The starting design was a nanobody modelled against a bacterial ribonuclease H. All structures and outcomes described here came from computation, and none was checked in the laboratory.

Target sequence: MTGKAEIYIDGSSRGNPGPGGIGIYIKAGDDEFRISEPIGSVTNNEAEYQALIRALEEAKRLNLDEILIKTDSSLLANQILGNYRIKSRKIVPLYRRVIKLLSNFRYKILLIPREENRIANNLALNASLTSG

Starting nanobody, numbered sequentially like the target: QVQLVESVGGLVQPGDSLRLSCAASGPTFGIRRMAWFRQVPGKEREFVSHIDVHGDIKYADSVEGRFTISRDSAKRTVYLQMNTLAPEDTAAYYCAASTWGGNTRLGESDFESWGQGTLVTVSS

Here is the predicted structure of the unmutated complex.
């Protein structure tokens, strides 16, 4: 493992709120990791934050230190980059968790088109379908 | 193609103050921090200070206590207030911007965008 990775994330819910899932695809040199997990009933934005939190926890477990985080969520990206204020009582604690986890890494947040995020999207969708 | 434009520098006397500004324009999405570097002719460019979008600040030891970095988030502008200037502060001052966040390393390689530089001369 090189300590460097590209990390694709997606959070999905069927309804807003509704049954949710997260998808995470990590490319670290020649290694690839996939995570597909149900997360219960959430809004779309909550699902995006939970995907990022889980991805950062996995990046820490893998001893990664330089990460490119790729998301198709404009709202998530702008919130983490400091462009938008966060007022939701449900999102504030998730945001603080993300910022604390990000302090472990040298990182970029990249906003990508949805068609470039297909693996993470499919993992999130599959997880949401197994959600109760 | 982020554009960084420094204010005009100047010629000052020892003990004087000078304030530099740097405005960012163009595709500024993703910029996490802005910094000042300086270069004395014949020497390598050296770190002076940086500030990130959350207000975290670092200074080089040689300027801490004399220089203050600040930013105006609405204008995408960073400032360097330079107090108690000495001849050793004579240099070309460069504004730089980085899309890297997190635990900071203060090297030139962390910064993707650079201004043209502005000369500050402190008379001897």
């Amino acid at each position: 493992m090189t300590g460097k990775a590209e990390i694709y994330i997606d959070g999905s819910s069927r309804g807003n709120p509704g049954p949710g899932g997260i998808g995470i695809y990590i490319k670290a040199g020649d290694d690839e990791f996939r995570i597909s997990e149900p997360i219960g009933s959430v809004t779309n934005n909550e699902a995006e934050y939970q995907a990022l939190i889980r991805a950062l926890e996995e990046a820490k477990r893998l001893n990664l230190d330089e990460i490119l985080i790729k998301t198709d969520s404009s709202l998530l990206a702008n919130q983490i980059l400091g462009n938008y204020r966060i007022k939701s009582r449900k999102i504030v604690p998730l945001y603080r968790r993300v910022i604390k986890l990000l302090s472990n890494f040298r990182y970029k947040i990249l906003l990508i088109p949805r068609e470039e995020n297909r693996i993470a999207n499919n993992l999130a969708l599959n997880a949401s379908l197994t959600s109760g | 193609q982020v554009q960084l434009v420094e204010s005009v520098g100047g010629l000052v006397q020892p003990g004087d103050s000078l304030r530099l500004s740097c405005a960012a324009s163009g595709p500024t999405f993703g910029i996490r921090r802005m910094a000042w570097f300086r270069q004395v002719p014949g020497k390598e460019r050296e770190f002076v200070s940086h500030i990130d979008v959350h207000g975290d600040i670092k200074y080089a030891d040689s300027v801490e206590g004399r220089f203050t970095i600040s930013r105006d988030s609405a204008k995408r502008t960073v400032y360097l207030q330079m107090n108690t200037l000495a001849p050793e502060d004579t240099a070309a001052y460069y504004c730089a911007a980085s899309t890297w966040g997190g635990n900071t390393r203060l090297g030139e390689s962390d910064f993707e965008s650079w201004g043209q530089g502005t000369l500050v001369t402190v008379s001897s």

The binder's CDR3 loop lay along a target strand, with G101 forming a backbone-to-backbone hydrogen bond to target Y107. Beside it, binder W100 spread across target E66, L68, R106, Y107 and K108. Binder T99 hydrogen-bonded to target K108, while binder D110 and E112 formed salt bridges with target R106 and K108, respectively. From CDR1 and CDR2, F29, R32 and V53 gathered around target L81.

## Round 1

With W100R, G101W and D110E, the nanobody was predicted to bind far worse. It could not be placed reliably, so its contacts were unknown. Losing the broad tryptophan ring and crowding the strand-pairing glycine were both plausible causes. The starting design was kept.

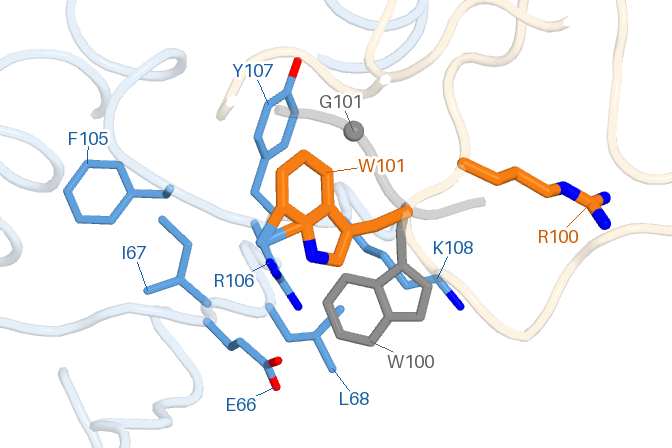
W100R and G101W near target E66, L68 and R106 to K108, with old side chains gray, new ones orange and target residues blue. These views use one predicted model apiece and draw its polar contacts as dashes; only those that persist from model to model count as bonds in the text.

## Round 2

T99N and G101I also made predicted binding far worse, and were dropped. The original residues had hydrogen-bonded to target K108 and Y107, but the variant found no dependable position. A branched isoleucine may have fitted poorly where the two backbones met.

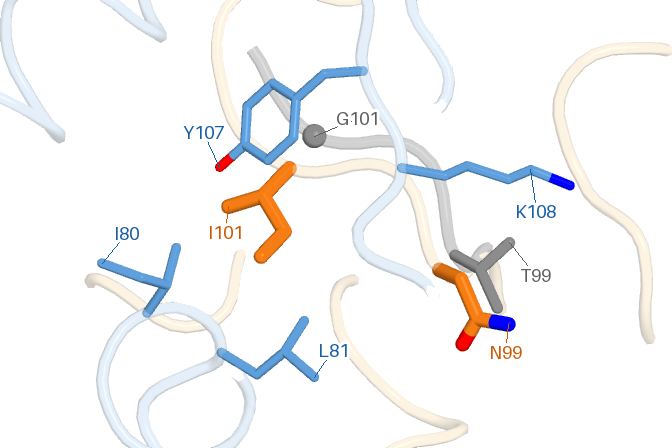
G101I and T99N, overlaid on the earlier pose, near target L81, Y107 and K108.

## Round 3

The combination of G101S, D110S and E112L was predicted to bind far worse. It removed both acids that had paired with target R106 and K108 and again replaced the glycine. No trustworthy pose emerged, and the starting design remained the best so far.

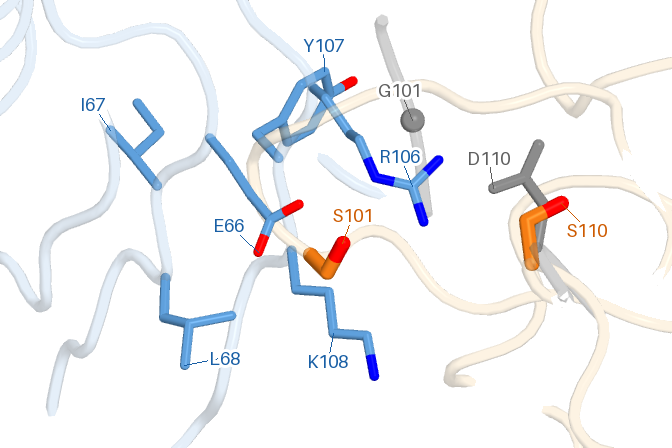
G101S and D110S, overlaid on the earlier pose, near target R106, Y107 and K108.

## Round 4

The single swap G30Y improved predicted binding. In CDR1, the glycine had only grazed target L81. Tyrosine rested against target L81 and L110 and hydrogen-bonded to the backbone of L111. Its ring probably helped by covering exposed leucines, and it was carried forward.

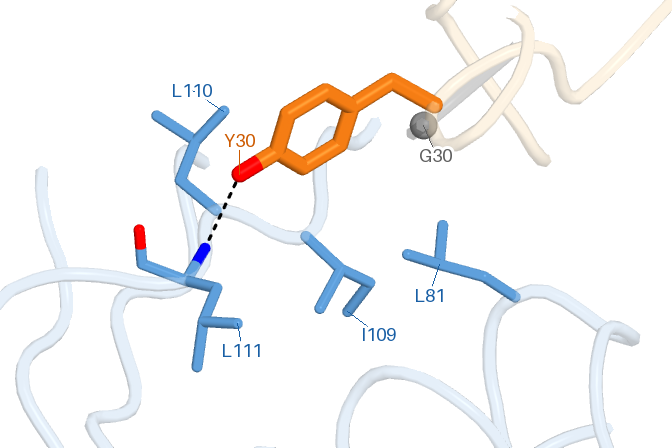
G30Y beside target L81, I109, L110 and L111.

## Round 5

Adding N103M and E112P gave a design predicted to bind worse, and neither was kept. Binder N103 had made a backbone hydrogen bond with target F105, whereas methionine merely brushed target S103 and F105. Proline gave up the salt bridge to target K108, and its rigid ring may also have reshaped CDR3.

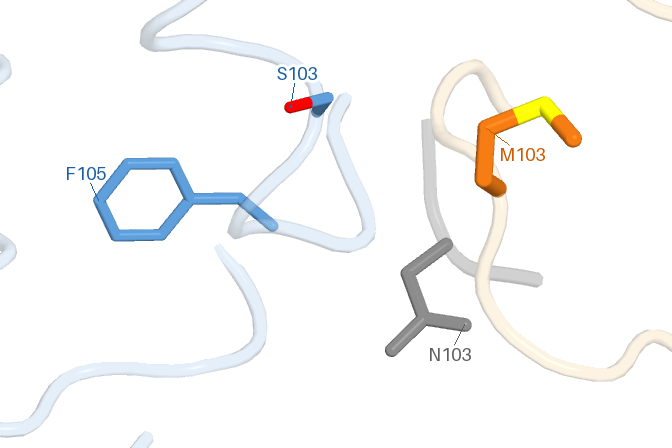
N103M beside target S103 and F105.

## Round 6

Together, F29Q, R32L and H54F were predicted to bind far better than the best design so far, and all were retained. Binder position 29 traded packing against target N78 and L81 for a backbone hydrogen bond to target N83. Leucine lost the arginine's hydrogen bonds but stayed against target L81 and Y107. Phenylalanine gave up the histidine's bonds to target I80 and Y95 while still touching I99. Nonpolar side chains may have suited this greasy patch because they cost less to take out of water, although no single swap could be credited.

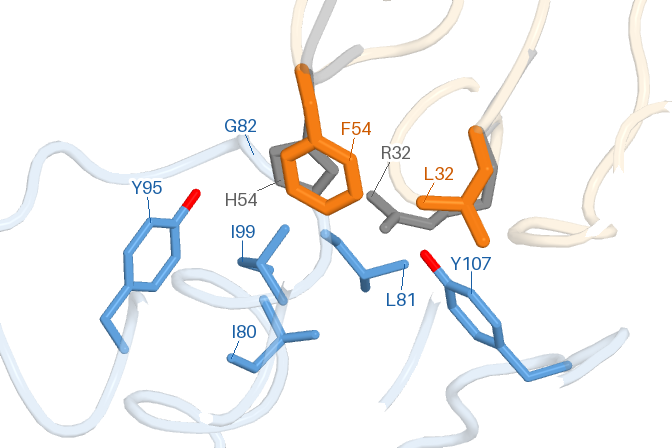
R32L and H54F among target I80, L81, Y95, I99 and Y107.

## Round 7

Predicted binding worsened with L32I, T99W and N103F, which were discarded. Isoleucine kept the leucine's partners, and phenylalanine kept the backbone bond to target F105 while adding packing there and on N104. Tryptophan leaned on target K108 without the threonine's hydrogen bond. Binder V53 and K75 gained contacts too, so the interface offered no clear explanation for the decline.

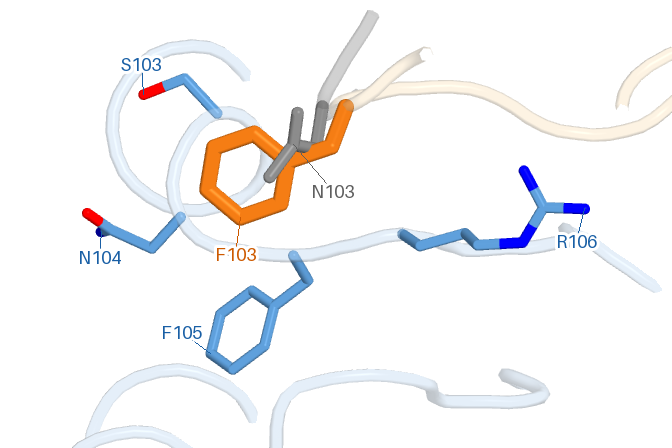
N103F beside target S103, N104, F105 and R106.

## Round 8

F54R, G102T and L106T left predicted binding about the same and were not adopted. Arginine lay against target I99 as phenylalanine had, binder T102 reached target R106, and binder position 106 still had no lasting contact. New packing by binder V53 and R105 may have offset the lost bonds to target F105 and K108.

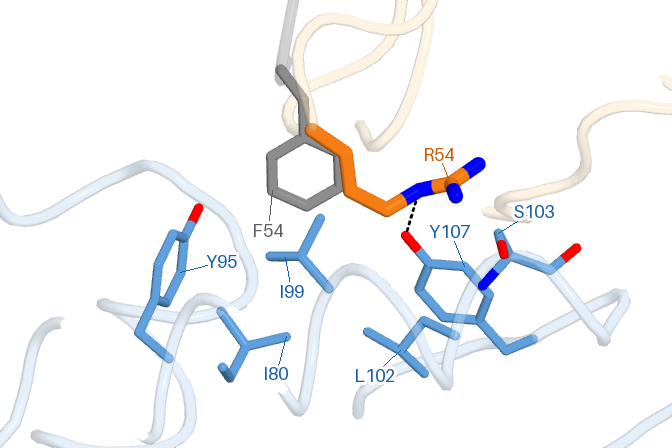
F54R near target Y95, I99, L102 and Y107.

## Round 9

A variant with T99S and L106D was predicted to bind about as well as the best design so far, which stayed in place. Serine, also a small alcohol, preserved the hydrogen bond to target K108. Neither leucine nor aspartate at binder position 106 engaged the target steadily.

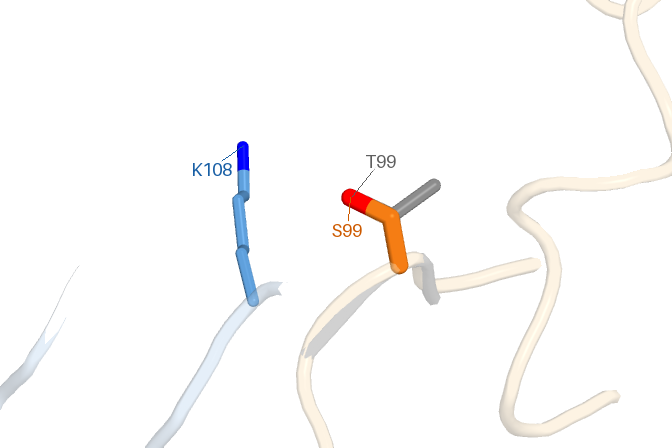
T99S beside target K108.

## Round 10

L32V, V53Y and F54Y led to worse predicted binding and were set aside. The shorter valine lost target Y107 and scarcely reached L81. The tyrosines at 53 and 54 added hydrogen bonds to the target backbone at G82 and I80, respectively, but these may not have repaid the cost of accommodating extra bulk and polarity.

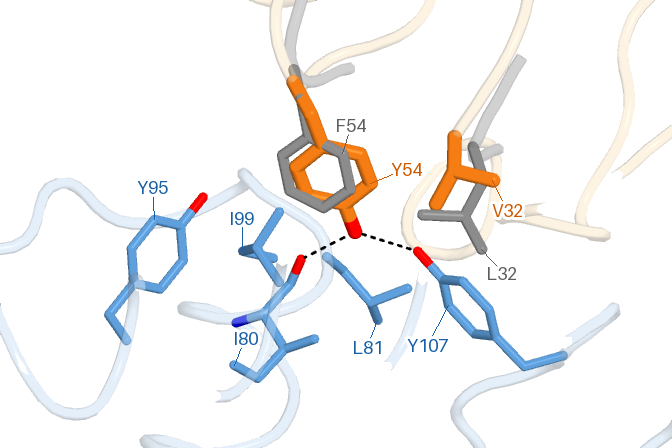
F54Y and L32V among target I80, L81, I99 and Y107.

## Round 11

On its own, L32V made little difference to predicted binding, and leucine was kept. Valine touched target L81 but no longer Y107. This suggested that the previous decline had involved the tyrosines, either alone or in combination with valine.

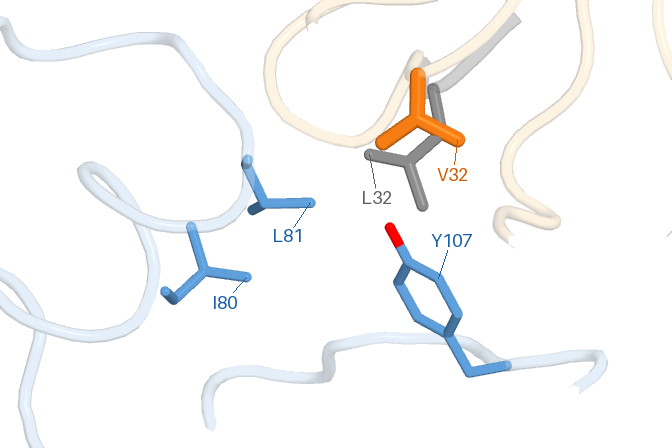
L32V beside target I80, L81 and Y107.

## Round 12

With Y30W, G101A and L106I, the design was predicted to bind far worse and was rejected. Tryptophan stayed on target L81 but exchanged I109 for L111, and binder position 106 remained unengaged. Alanine kept the backbone bond to target Y107 and pressed against that residue. Meanwhile, binder W100 lost target L68 and binder E112 lost its salt bridge. Even a methyl group at 101 may have nudged the loop, although that swap was not isolated.

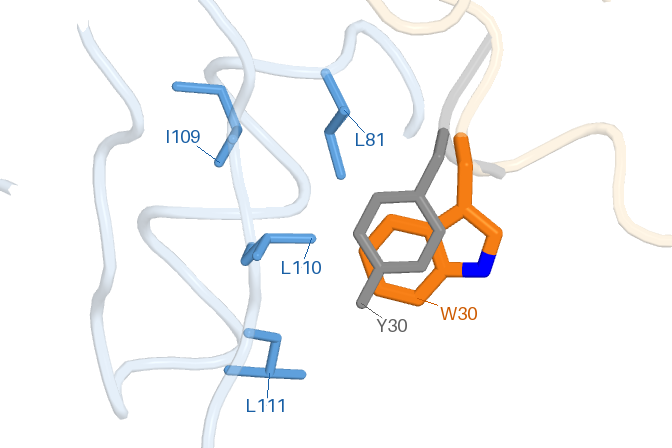
Y30W beside target L81, I109, L110 and L111.

## Round 13

F54Y paired with G101R was predicted to bind worse and went no further. Both residues kept their predecessors' contacts and added hydrogen bonds to target Y107, with the tyrosine also bonding to target I80. However, CDR3 lost its packing on target L68, its backbone bond to F105 and its salt bridge to R106, perhaps from making room for arginine.

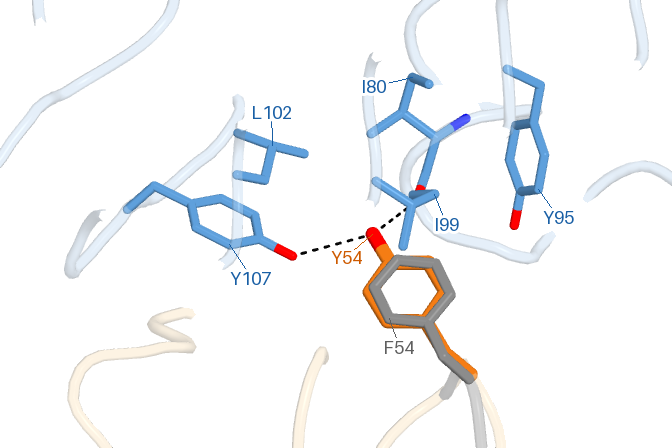
F54Y near target I80, Y95, I99 and Y107.

## Round 14

W100K alone made predicted binding far worse, so tryptophan stayed. Its ring had covered target L68 and the neighbouring strand residues, whereas the lysine variant had no credible pose. A thin, flexible chain probably could not replace that flat surface, and its positive charge may have been unwelcome near target R106 and K108.

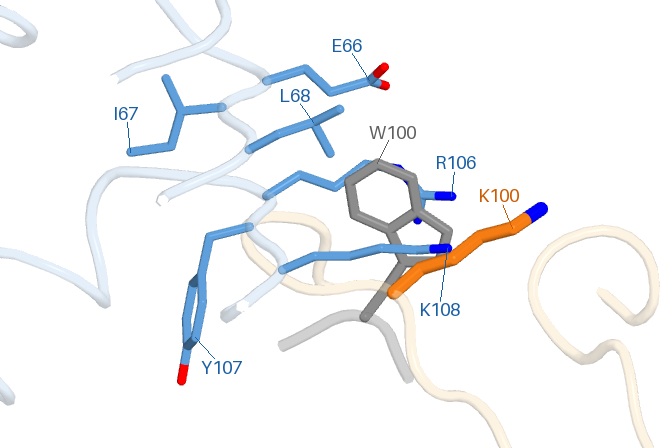
W100K, overlaid on the earlier pose, near target E66, L68 and R106 to K108.

## Round 15

The swaps G102V, N103R and D110Y were predicted to bind far worse and were abandoned. All the new residues made only glancing contact. The backbone bond to target F105, both salt bridges and the hydrogen bond from binder T99 disappeared, suggesting that CDR3 had loosened along the strand.

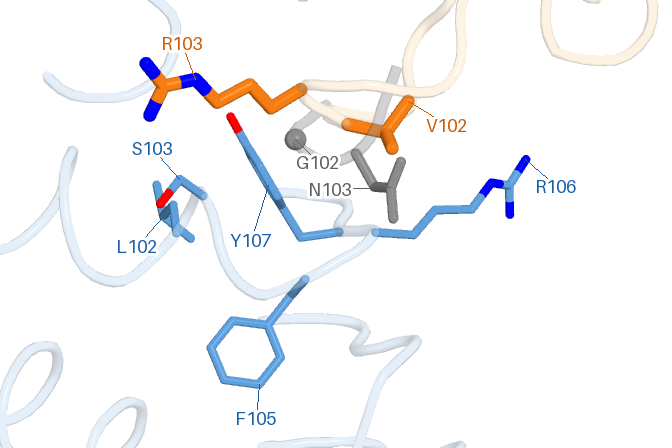
N103R and G102V near target S103, F105, R106 and Y107.

## Round 16

Predicted binding fell steeply with F54N and W100M, and neither was retained. The aromatic rings that had covered target I99 and the patch around L68 were gone, and the variant could not be positioned with confidence. Together with round 14, this hinted that position 100 needed a broad ring, though F54N may have contributed.

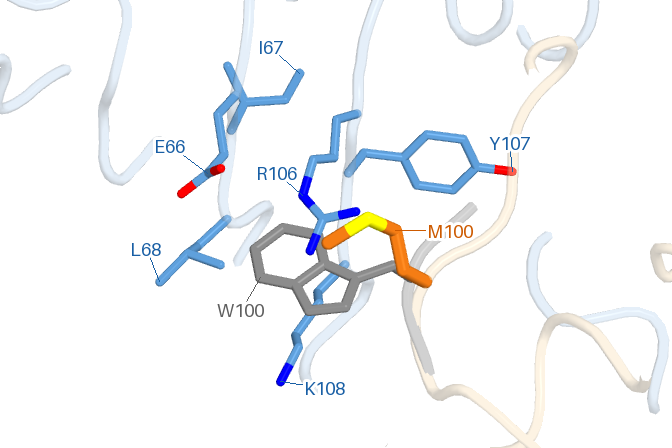
W100M, overlaid on the earlier pose, near target E66, L68 and R106 to K108.

## Round 17

With D52N and R105G, the nanobody was predicted to bind better, and both swaps were kept. Neither position touched the target steadily before or after. Binder N103 gained packing against target F105, while the polar contacts of binder T99, D110 and E112 were lost. These changes did not explain the gain, which may have come from altered loop shape or flexibility.

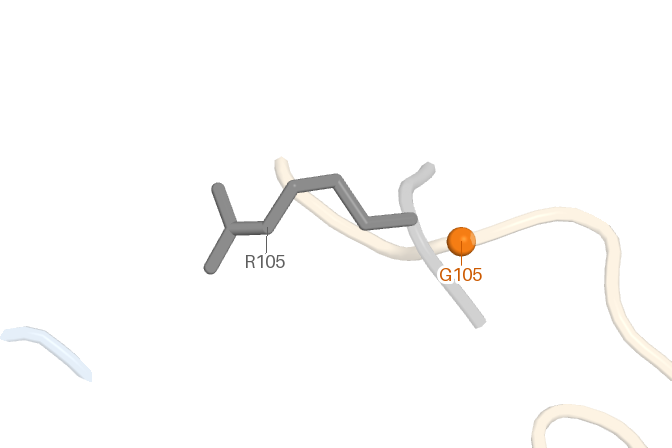
R105G in the binder, with no target residue near enough to be drawn.

## The resulting design

The best design overall carried F29Q, G30Y, R32L, D52N, H54F and R105G. It was predicted to bind far better than the start, with a confidently modelled interface.

Final sequence: QVQLVESVGGLVQPGDSLRLSCAASGPTQYILRMAWFRQVPGKEREFVSHINVFGDIKYADSVEGRFTISRDSAKRTVYLQMNTLAPEDTAAYYCAASTWGGNTGLGESDFESWGQGTLVTVSS

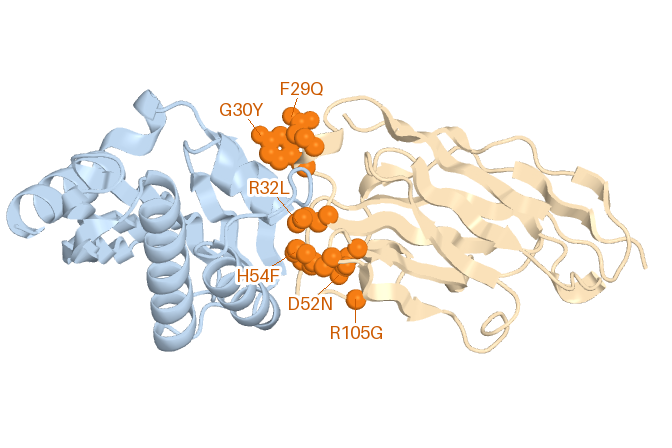
The final complex, with the target pale blue, the binder pale orange and side chains changed from the start as orange spheres.

## What the target favored

The predictions favored a CDR3 lying close along the target strand, with tryptophan at binder position 100 and backbone bonds from binder G101 and N103 to target Y107 and F105. Every variant that replaced one of these binder residues fared worse, although only position 100 was tested alone.

Around target L81, I99 and L110, the predictions favored nonpolar coverage: tyrosine at binder position 30, a modest aliphatic residue such as leucine or valine at 32, and phenylalanine at 54, where arginine was also tolerated in one combination. Salt bridges to target R106 and K108 appeared dispensable in the final design. The changes to avoid were removing the ring at binder position 100, adding a side chain at 101 and, less certainly, placing tyrosine at 54. Extra hydrogen bonds alone were a poor guide to better predicted binding.